# Designing a minibinder against phosphohistidine phosphatase SixA

The target was SixA from Desulfobotulus alkaliphilus: MEIPANPALLEKIRSGGYVLYMRHGRTDPHQPDQVPIDLEDCATQRPLIDQGRAEIIMVGKALRRAGIPISTVLVSPLCRAVESALLAFGPDFQVENKLMYTAHLTSRQKLPIIARTLELIATPVSEPEQNRMLVAHAPNLADIMGYFPEREGTVIVFRPLGNGKYEYIASILPEDWDGLLDYQ

The starting binder had 91 residues: MSDDDEDDDDRKKRKKYMKAFLEFFDENAESFKRFFKRYGNKKLAPLYKELIELMKEFKKSGDEEDIEEFMKLLAEFLQEIMKHKRKRKKN

In silico complex, binder last:
Amino acid sequence: MEIPANPALLEKIRSGGYVLYMRHGRTDPHQPDQVPIDLEDCATQRPLIDQGRAEIIMVGKALRRAGIPISTVLVSPLCRAVESALLAFGPDFQVENKLMYTAHLTSRQKLPIIARTLELIATPVSEPEQNRMLVAHAPNLADIMGYFPEREGTVIVFRPLGNGKYEYIASILPEDWDGLLDYQ
Amino acid sequence: MSDDDEDDDDRKKRKKYMKAFLEFFDENAESFKRFFKRYGNKKLAPLYKELIELMKEFKKSGDEEDIEEFMKLLAEFLQEIMKHKRKRKKN
């Protein structure tokens, strides 16, 4: 069940110490991933659509307008996630292979990805006035916590507690940003 | 939705994306400049120059006649950046 954000939450995120998780932008469901997927060839991967690209740019702009400081952007190696990170945050991000899409993987193959994704969500941010941004997929969160963010471009807010523990705070859908920013 | 209506929708979505990208690129221009200085790429540099030139022409004229050329070039530009970013680095 998704928890809505409010303007008071934006003030807290501005102060830092949160982990933000963005689901990549809208894709074309008529162009499915090749299985097995080729990480080196974007043509084998389900692509973003132009509407999704524009939405991701808007979400990135909204994060900047909200004054949310982000020191680190870690991104799944899949092309839809890399492109989303590029369009939201510019080229200063880092690919994290263990944020990759899990839906085509066996349970054994998922384990190191689930473990690393949980670690990135649960580990406190080293610069306490900054936030960590992860750009990845819905199945990764479903595998960790049973939550599948259905809306692409959603930014999920976590508070890391250390030792593999975290708190799910809220989800900010692309369409939520206008209302949150106007309230100020 | 008919084929004619879908073509108009697609064109509107492309135009909206192009406008959003122009604003995004301006806001992130220094980050892109730093990226090119650090990671120089024989394929990226000409794409970057050509993309900048087309963006300037579009801003001056407002003429959307070049939208298809711009979108093709933008796709190539982004694809090359993504290839660079996905490269596995030793260590």

The site was a largely helical surface where the target's nonpolar Ile57, Val82, Leu86, Leu87 and Pro91 lay among its charged Asp50, Arg53, Lys61, Arg64, Glu83 and Asp92. The binder met it with helices 1 and 3.

All structures and effects on binding below came from prediction, and none was measured. Each mutant was compared with the reference, the best design up to that point. Substitutions always refer to the binder.

## Mutant 1

With Arg14 to Asn, Glu23 to Gln and Phe32 to Lys introduced, predicted binding weakened greatly. Glu23 had formed a salt bridge with target Lys61, and Phe32 had rested on target Leu86 and Pro91. The mutant could not be placed reliably, so its contacts were unknown, but a charge on that nonpolar patch was a plausible liability.

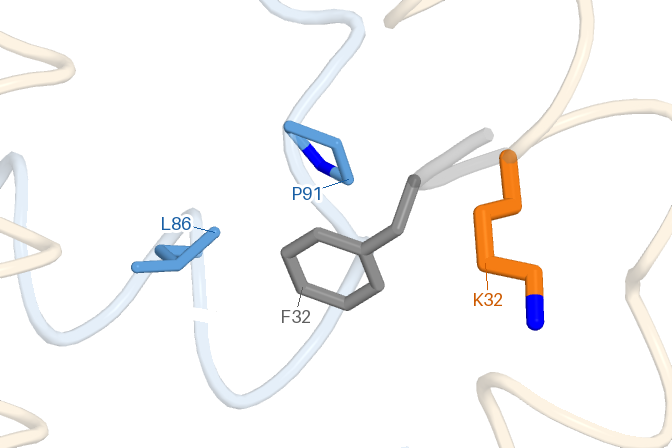
Phe32 to Lys near target Leu86 and Pro91, with the old side chain gray, the new one orange and target residues blue. Dashes in these pictures mark polar contacts in a single prediction; a bond that most other predictions lack is treated as absent in the text.

## Mutant 2

The bottom line on Arg14 to Gln, Arg34 to Tyr and Arg88 to Thr was much poorer predicted binding. Positions 14 and 88 had only grazed the target. Tyr34 gave up the salt bridge to target Asp92 and helix 1 contacts rearranged, though neither change was established as the cause.

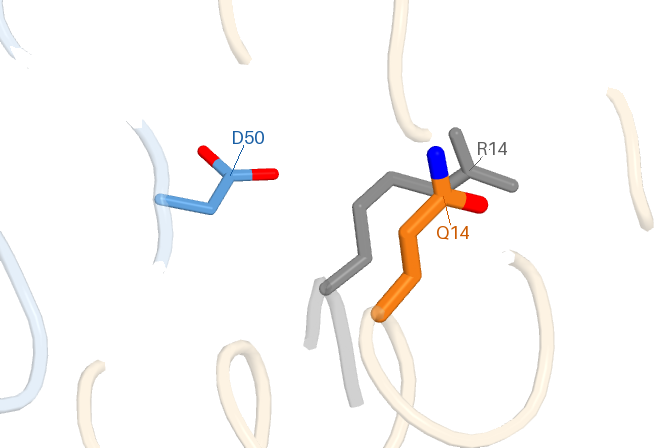
Arg14 to Gln beside target Asp50.

## Mutant 3

Next came Tyr17 to Phe, Pro46 to Lys and Met82 to Val, and the predicted call was reduced binding. Phe17 left target Arg53, Ile57 and Leu87 for Gln51 and Ala54. Binder Val82 traded target Glu83 for Cys42 and Cys79, while position 46 stayed clear of the interface. These effects could not be separated.

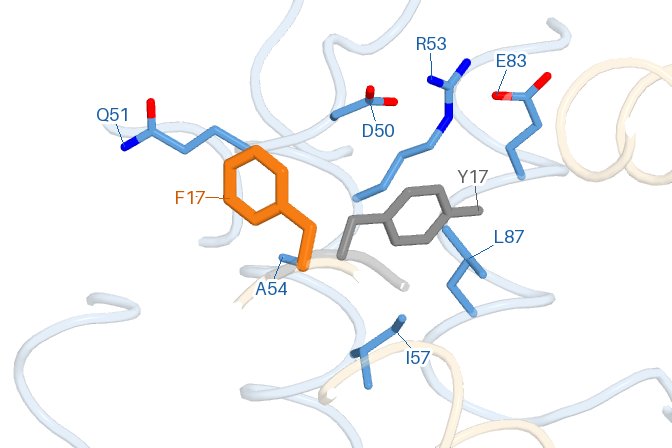
Tyr17 to Phe among target Asp50, Arg53, Ala54, Ile57 and Leu87.

## Mutant 4

When Tyr17 to Trp, Ser31 to Ala and Lys85 to Gly were introduced, modelled binding fell sharply. Trp17 and Ala31 kept their predecessors' contacts. Gly85 lost the lysine's packing and backbone hydrogen bonds with target Pro91 and Phe93, and its flexibility may also have loosened helix 3.

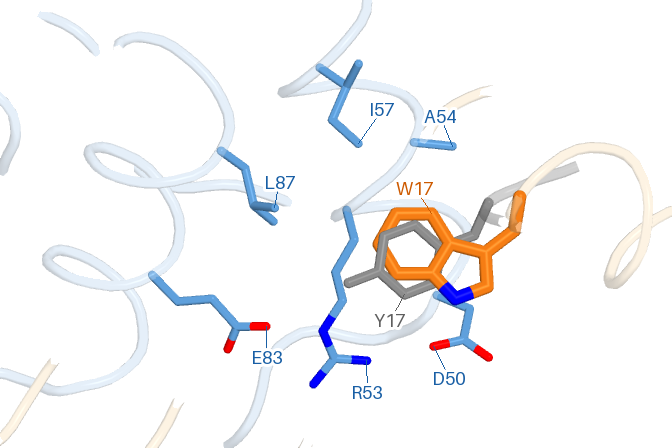
Tyr17 to Trp against target Asp50, Arg53, Ile57 and Leu87.

## Mutant 5

For Asn28 to Ile, Leu78 to Pro and Met82 to Arg, the bottom line was far poorer expected binding. Ile28 settled against target Arg64, Pro78 left target Leu86, and Arg82 hydrogen-bonded to the backbone of target Leu39. Proline may have distorted helix 3, and arginine brought charge beside the nonpolar target Val82.

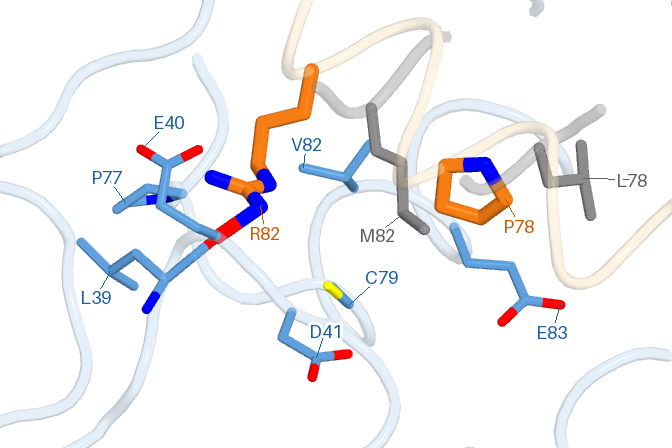
Met82 to Arg and Leu78 to Pro near target Leu39, Pro77, Val82 and Glu83, with the old binder laid onto the new pose.

## Mutant 6

Arg34 to Gln and Leu78 to Lys were examined together, and the prediction was greatly reduced binding. Gln34 lost the bridge to target Asp92. Lys78 gave up target Leu86 and paired with Glu83, but also approached the target's positive Arg53, whose repulsion may have offset that gain.

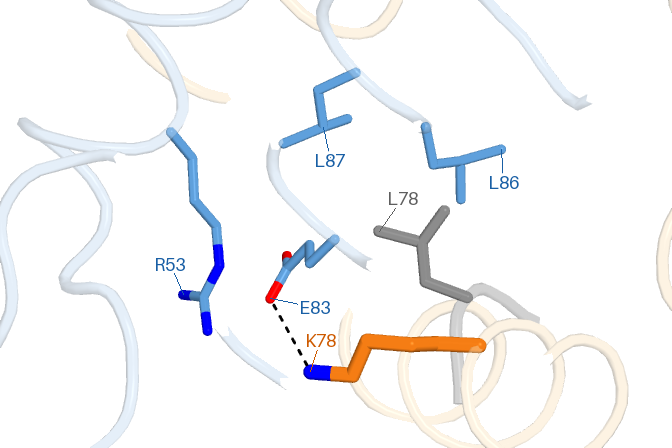
Lys replacing Leu78 near target Arg53, Glu83 and Leu86.

## Mutant 7

Introducing Phe21 to Leu, Asn28 to Asp and Met82 to Arg weakened predicted binding severely. The smaller Leu21 met target Ile57 instead of Leu87, and Asp28 remained peripheral. Arg82 hydrogen-bonded to the backbone of target Leu39 and Pro77, but again such bonds did not rescue the mutant.

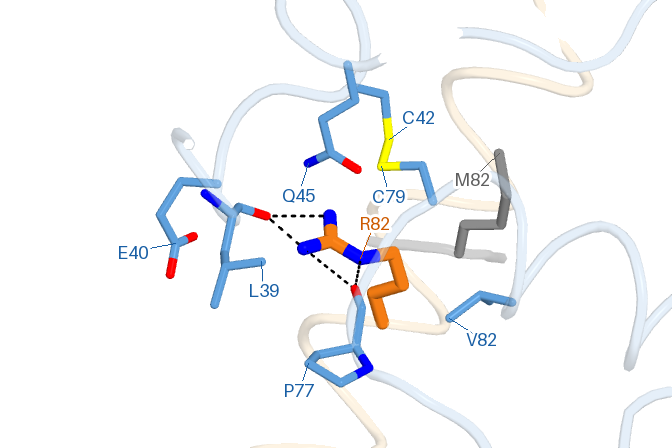
Met82 to Arg among target Leu39, Cys42, Pro77, Cys79 and Val82.

## Mutant 8

The verdict on Phe32 to Tyr, Arg34 to Leu and Arg86 to His was much poorer computed binding. Tyr32 lost target Leu86, Leu34 lost target Asp92, and His86 moved its backbone hydrogen bond from target Leu39 to Pro77. The whole binder shifted, obscuring the individual effects.

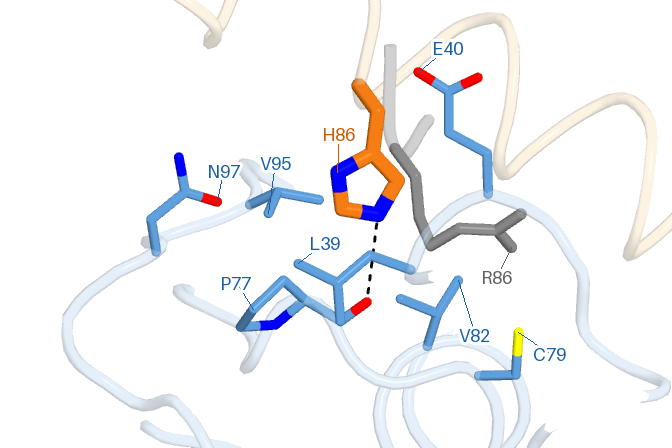
Arg86 to His near target Leu39, Glu40 and Pro77.

## Mutant 9

Glu23 to Tyr, Phe24 to Val and Arg88 to Ser drew a prediction of sharply reduced binding. Tyr23 replaced the salt bridge to target Lys61 with packing and a hydrogen bond to target Arg64. Phe24 had spanned target Ile57, Leu87 and Gly90, whereas valine reached only Ile57, probably leaving the patch underfilled. Ser88 had no lasting contact.

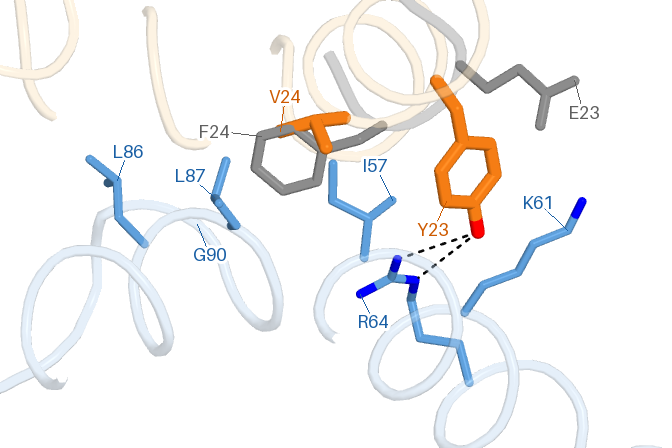
Phe24 to Val and Glu23 to Tyr near target Ile57, Lys61, Arg64 and Leu87.

## Mutant 10

With Phe24 to Pro and Arg88 to Lys in place, predicted binding dropped steeply. Pro24 still touched target Ile57 and Leu87 but lost Gly90, and the binder shifted. Since position 88 had hardly participated, losing the aromatic ring or disturbing helix 1 was the likelier explanation.

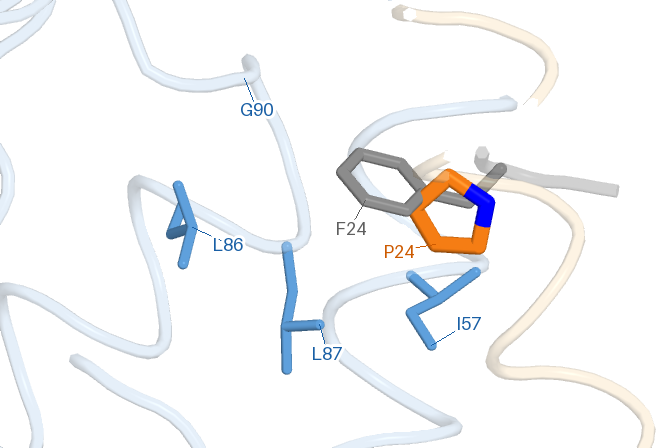
Phe24 to Pro beside target Ile57, Leu86, Leu87 and Gly90.

## Mutant 11

The bottom line on Tyr17 to Glu, Ala20 to Lys and Phe21 to His was far poorer modelled binding. Glu17 put a negative charge next to target Asp50, Lys20 all but lost target Ile57, and His21 moved from target Leu87 to Arg53 and Ile57. Repulsion and a more polar helix face probably both contributed.

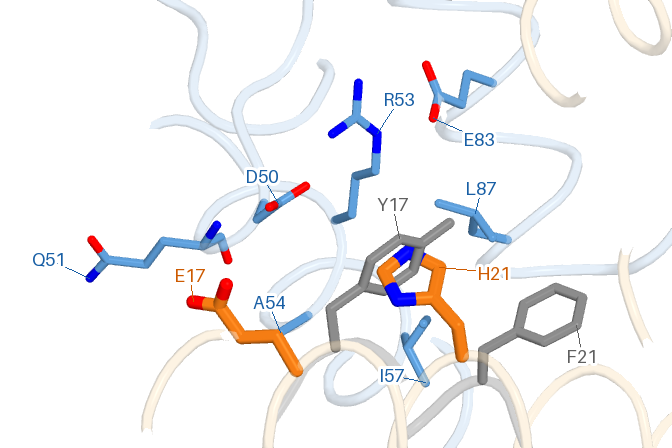
Tyr17 to Glu and Phe21 to His near target Asp50, Arg53, Ile57 and Leu87.

## Mutant 12

Met82 to Val, Lys85 to Ala and Arg86 to Leu came next, and the predicted call was enhanced binding. All three were carried forward in a new reference.

Binder Val82 nestled against target Cys42, Cys79 and Val82. Ala85 kept contact with target Phe93, and Leu86 lay against target Leu39, Glu40, Pro77 and Val95. The backbone hydrogen bonds of Lys85 and Arg86 disappeared, suggesting that this region preferred compact nonpolar side chains. The binder also shifted, bringing Phe21 onto target Arg53 and Ile57. No substitution could take sole credit, especially as Val82 had also appeared in mutant 3.

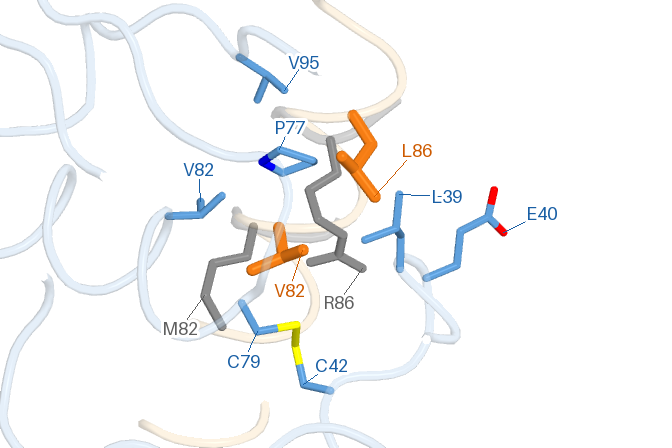
Arg86 to Leu and Met82 to Val against target Leu39, Cys42, Pro77, Cys79, Val82 and Val95.

## Mutant 13

When Glu27 to Gly and Gln79 to Met were introduced into this reference, predicted binding weakened greatly. Gly27 lost salt bridges to target Lys61 and Arg64. Met79 still touched target Cys42 but could not reproduce glutamine's hydrogen bonds to the backbone of target Glu40 and Cys42. Either polar anchor may have mattered.

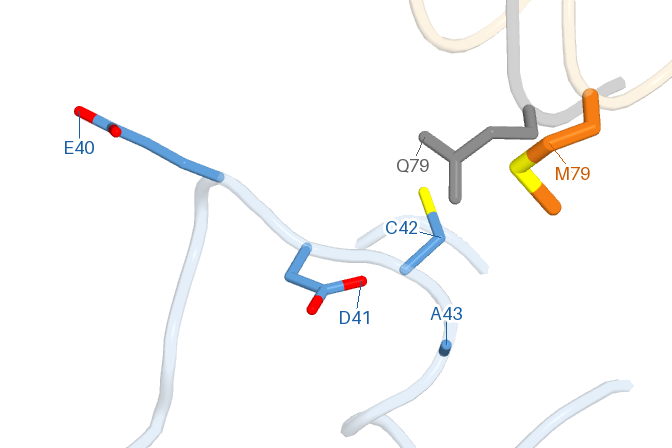
Gln79 to Met beside target Glu40 and Cys42.

## Mutant 14

For Phe21 to Leu, Phe24 to Val and Leu78 to Gln, the upshot was much poorer expected binding. Leu21 lost target Arg53 and Val24 lost target Leu86 and Leu87, leaving both on Ile57 alone. Gln78 gained a hydrogen bond to target Glu83, which apparently could not make up for the missing rings.

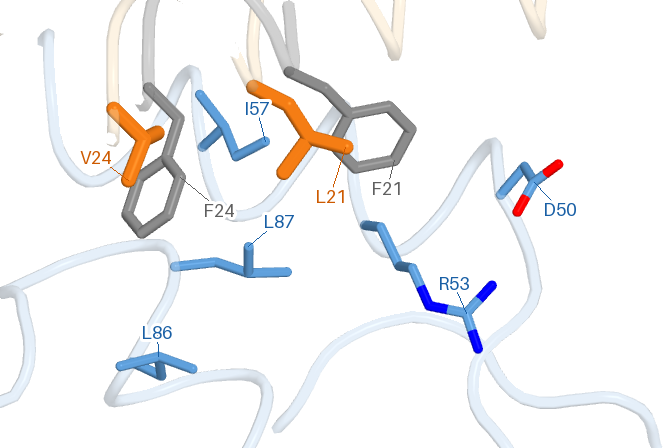
Phe24 to Val and Phe21 to Leu near target Arg53, Ile57, Leu86 and Leu87.

## Mutant 15

Ala20 to Pro and Lys89 to Ala were examined next, and the prediction was enhanced binding. Both were kept in the new reference.

Ala20 had touched only target Ala54, whereas the proline ring also reached Ile57 and Met58. Ala89 met target Val95, where lysine had made no stable contact. Tyr17 gained a hydrogen bond to target Asp50, and Lys90 a salt bridge to target Glu40. Proline often disrupts helices, but here added nonpolar contact from the two substitutions may have outweighed any strain.

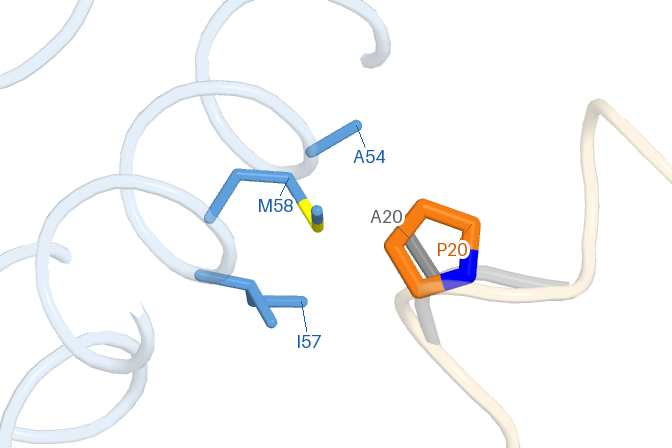
Ala20 to Pro against target Ala54, Ile57 and Met58.

## Mutant 16

With Tyr17 to Phe and Ala75 to Leu introduced, predicted binding stayed about the same, and the reference was retained. Phe17 lay against target Asp50 without the hydrogen bond, suggesting that the hydroxyl was dispensable here. Leu75, like alanine, only brushed target Arg53.

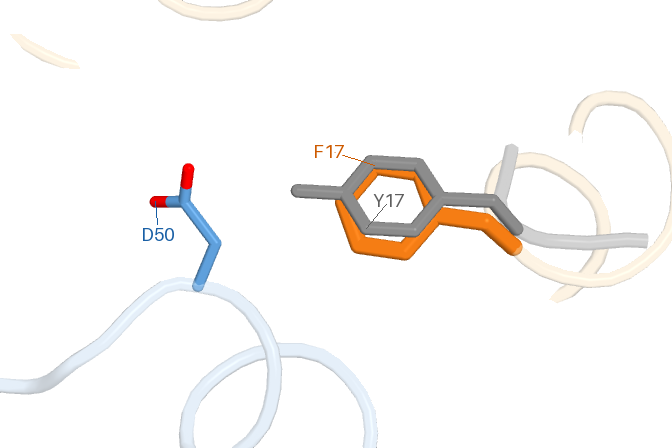
Tyr17 to Phe beside target Asp50.

## Mutant 17

The bottom line on Arg34 to Lys and Leu78 to Ala was essentially unaffected predicted binding, so neither was kept. Arg34 by now only skimmed target Asp92, leaving little to lose. Ala78 lost target Arg53 but kept Glu83, implying that bulk there was optional.

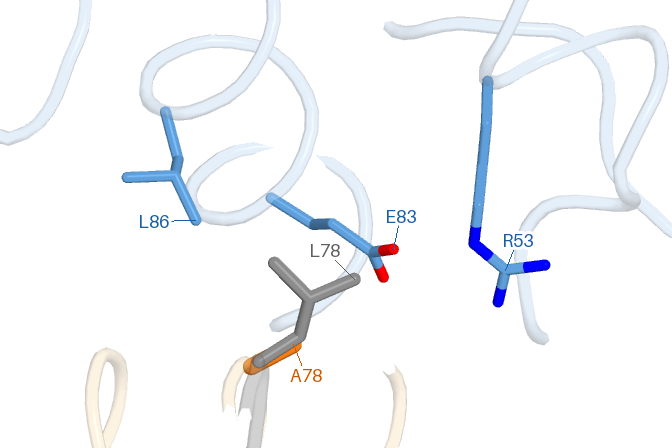
Leu78 to Ala near target Arg53, Glu83 and Leu86.

## What this target wanted

The best design was mutant 15, with Pro20, Val82, Ala85, Leu86 and Ala89: MSDDDEDDDDRKKRKKYMKPFLEFFDENAESFKRFFKRYGNKKLAPLYKELIELMKEFKKSGDEEDIEEFMKLLAEFLQEIVKHALKRAKN

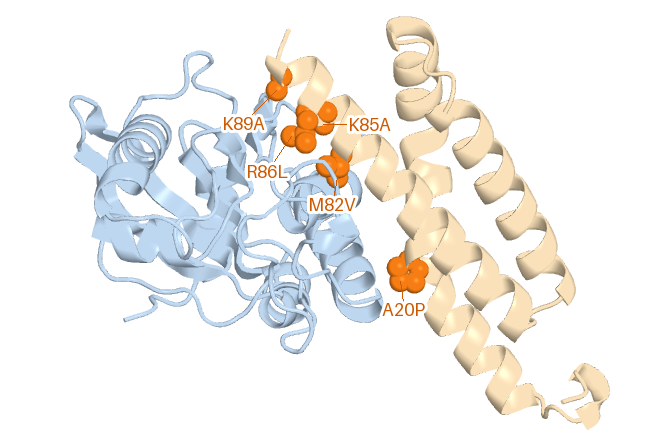
The final complex, with the target pale blue, the binder pale orange and side chains differing from the start as orange spheres.

On helix 1, the predictions favored Phe21, Phe24 and Phe32 over the surface formed by target Ile57, Leu86, Leu87 and Pro91, with a compact Pro20 against target Ala54 and Met58. Position 17 accepted Tyr or Phe in the final setting. On helix 3, they favored small or medium nonpolar residues at 82, 85, 86 and 89, facing target Cys79, Val82, Phe93 and Val95.

At the rim, they favored keeping Glu23 and Glu27 opposite target Lys61 and Arg64, and Gln79 against the backbone of target Glu40 and Cys42.

They disfavored shrinking Phe21 or Phe24, placing like charges beside target Asp50 or Arg53, and putting Arg at 82, Pro at 24 or 78, or Gly at 27 or 85. Because every mutant combined substitutions, each of these preferences remained an inference.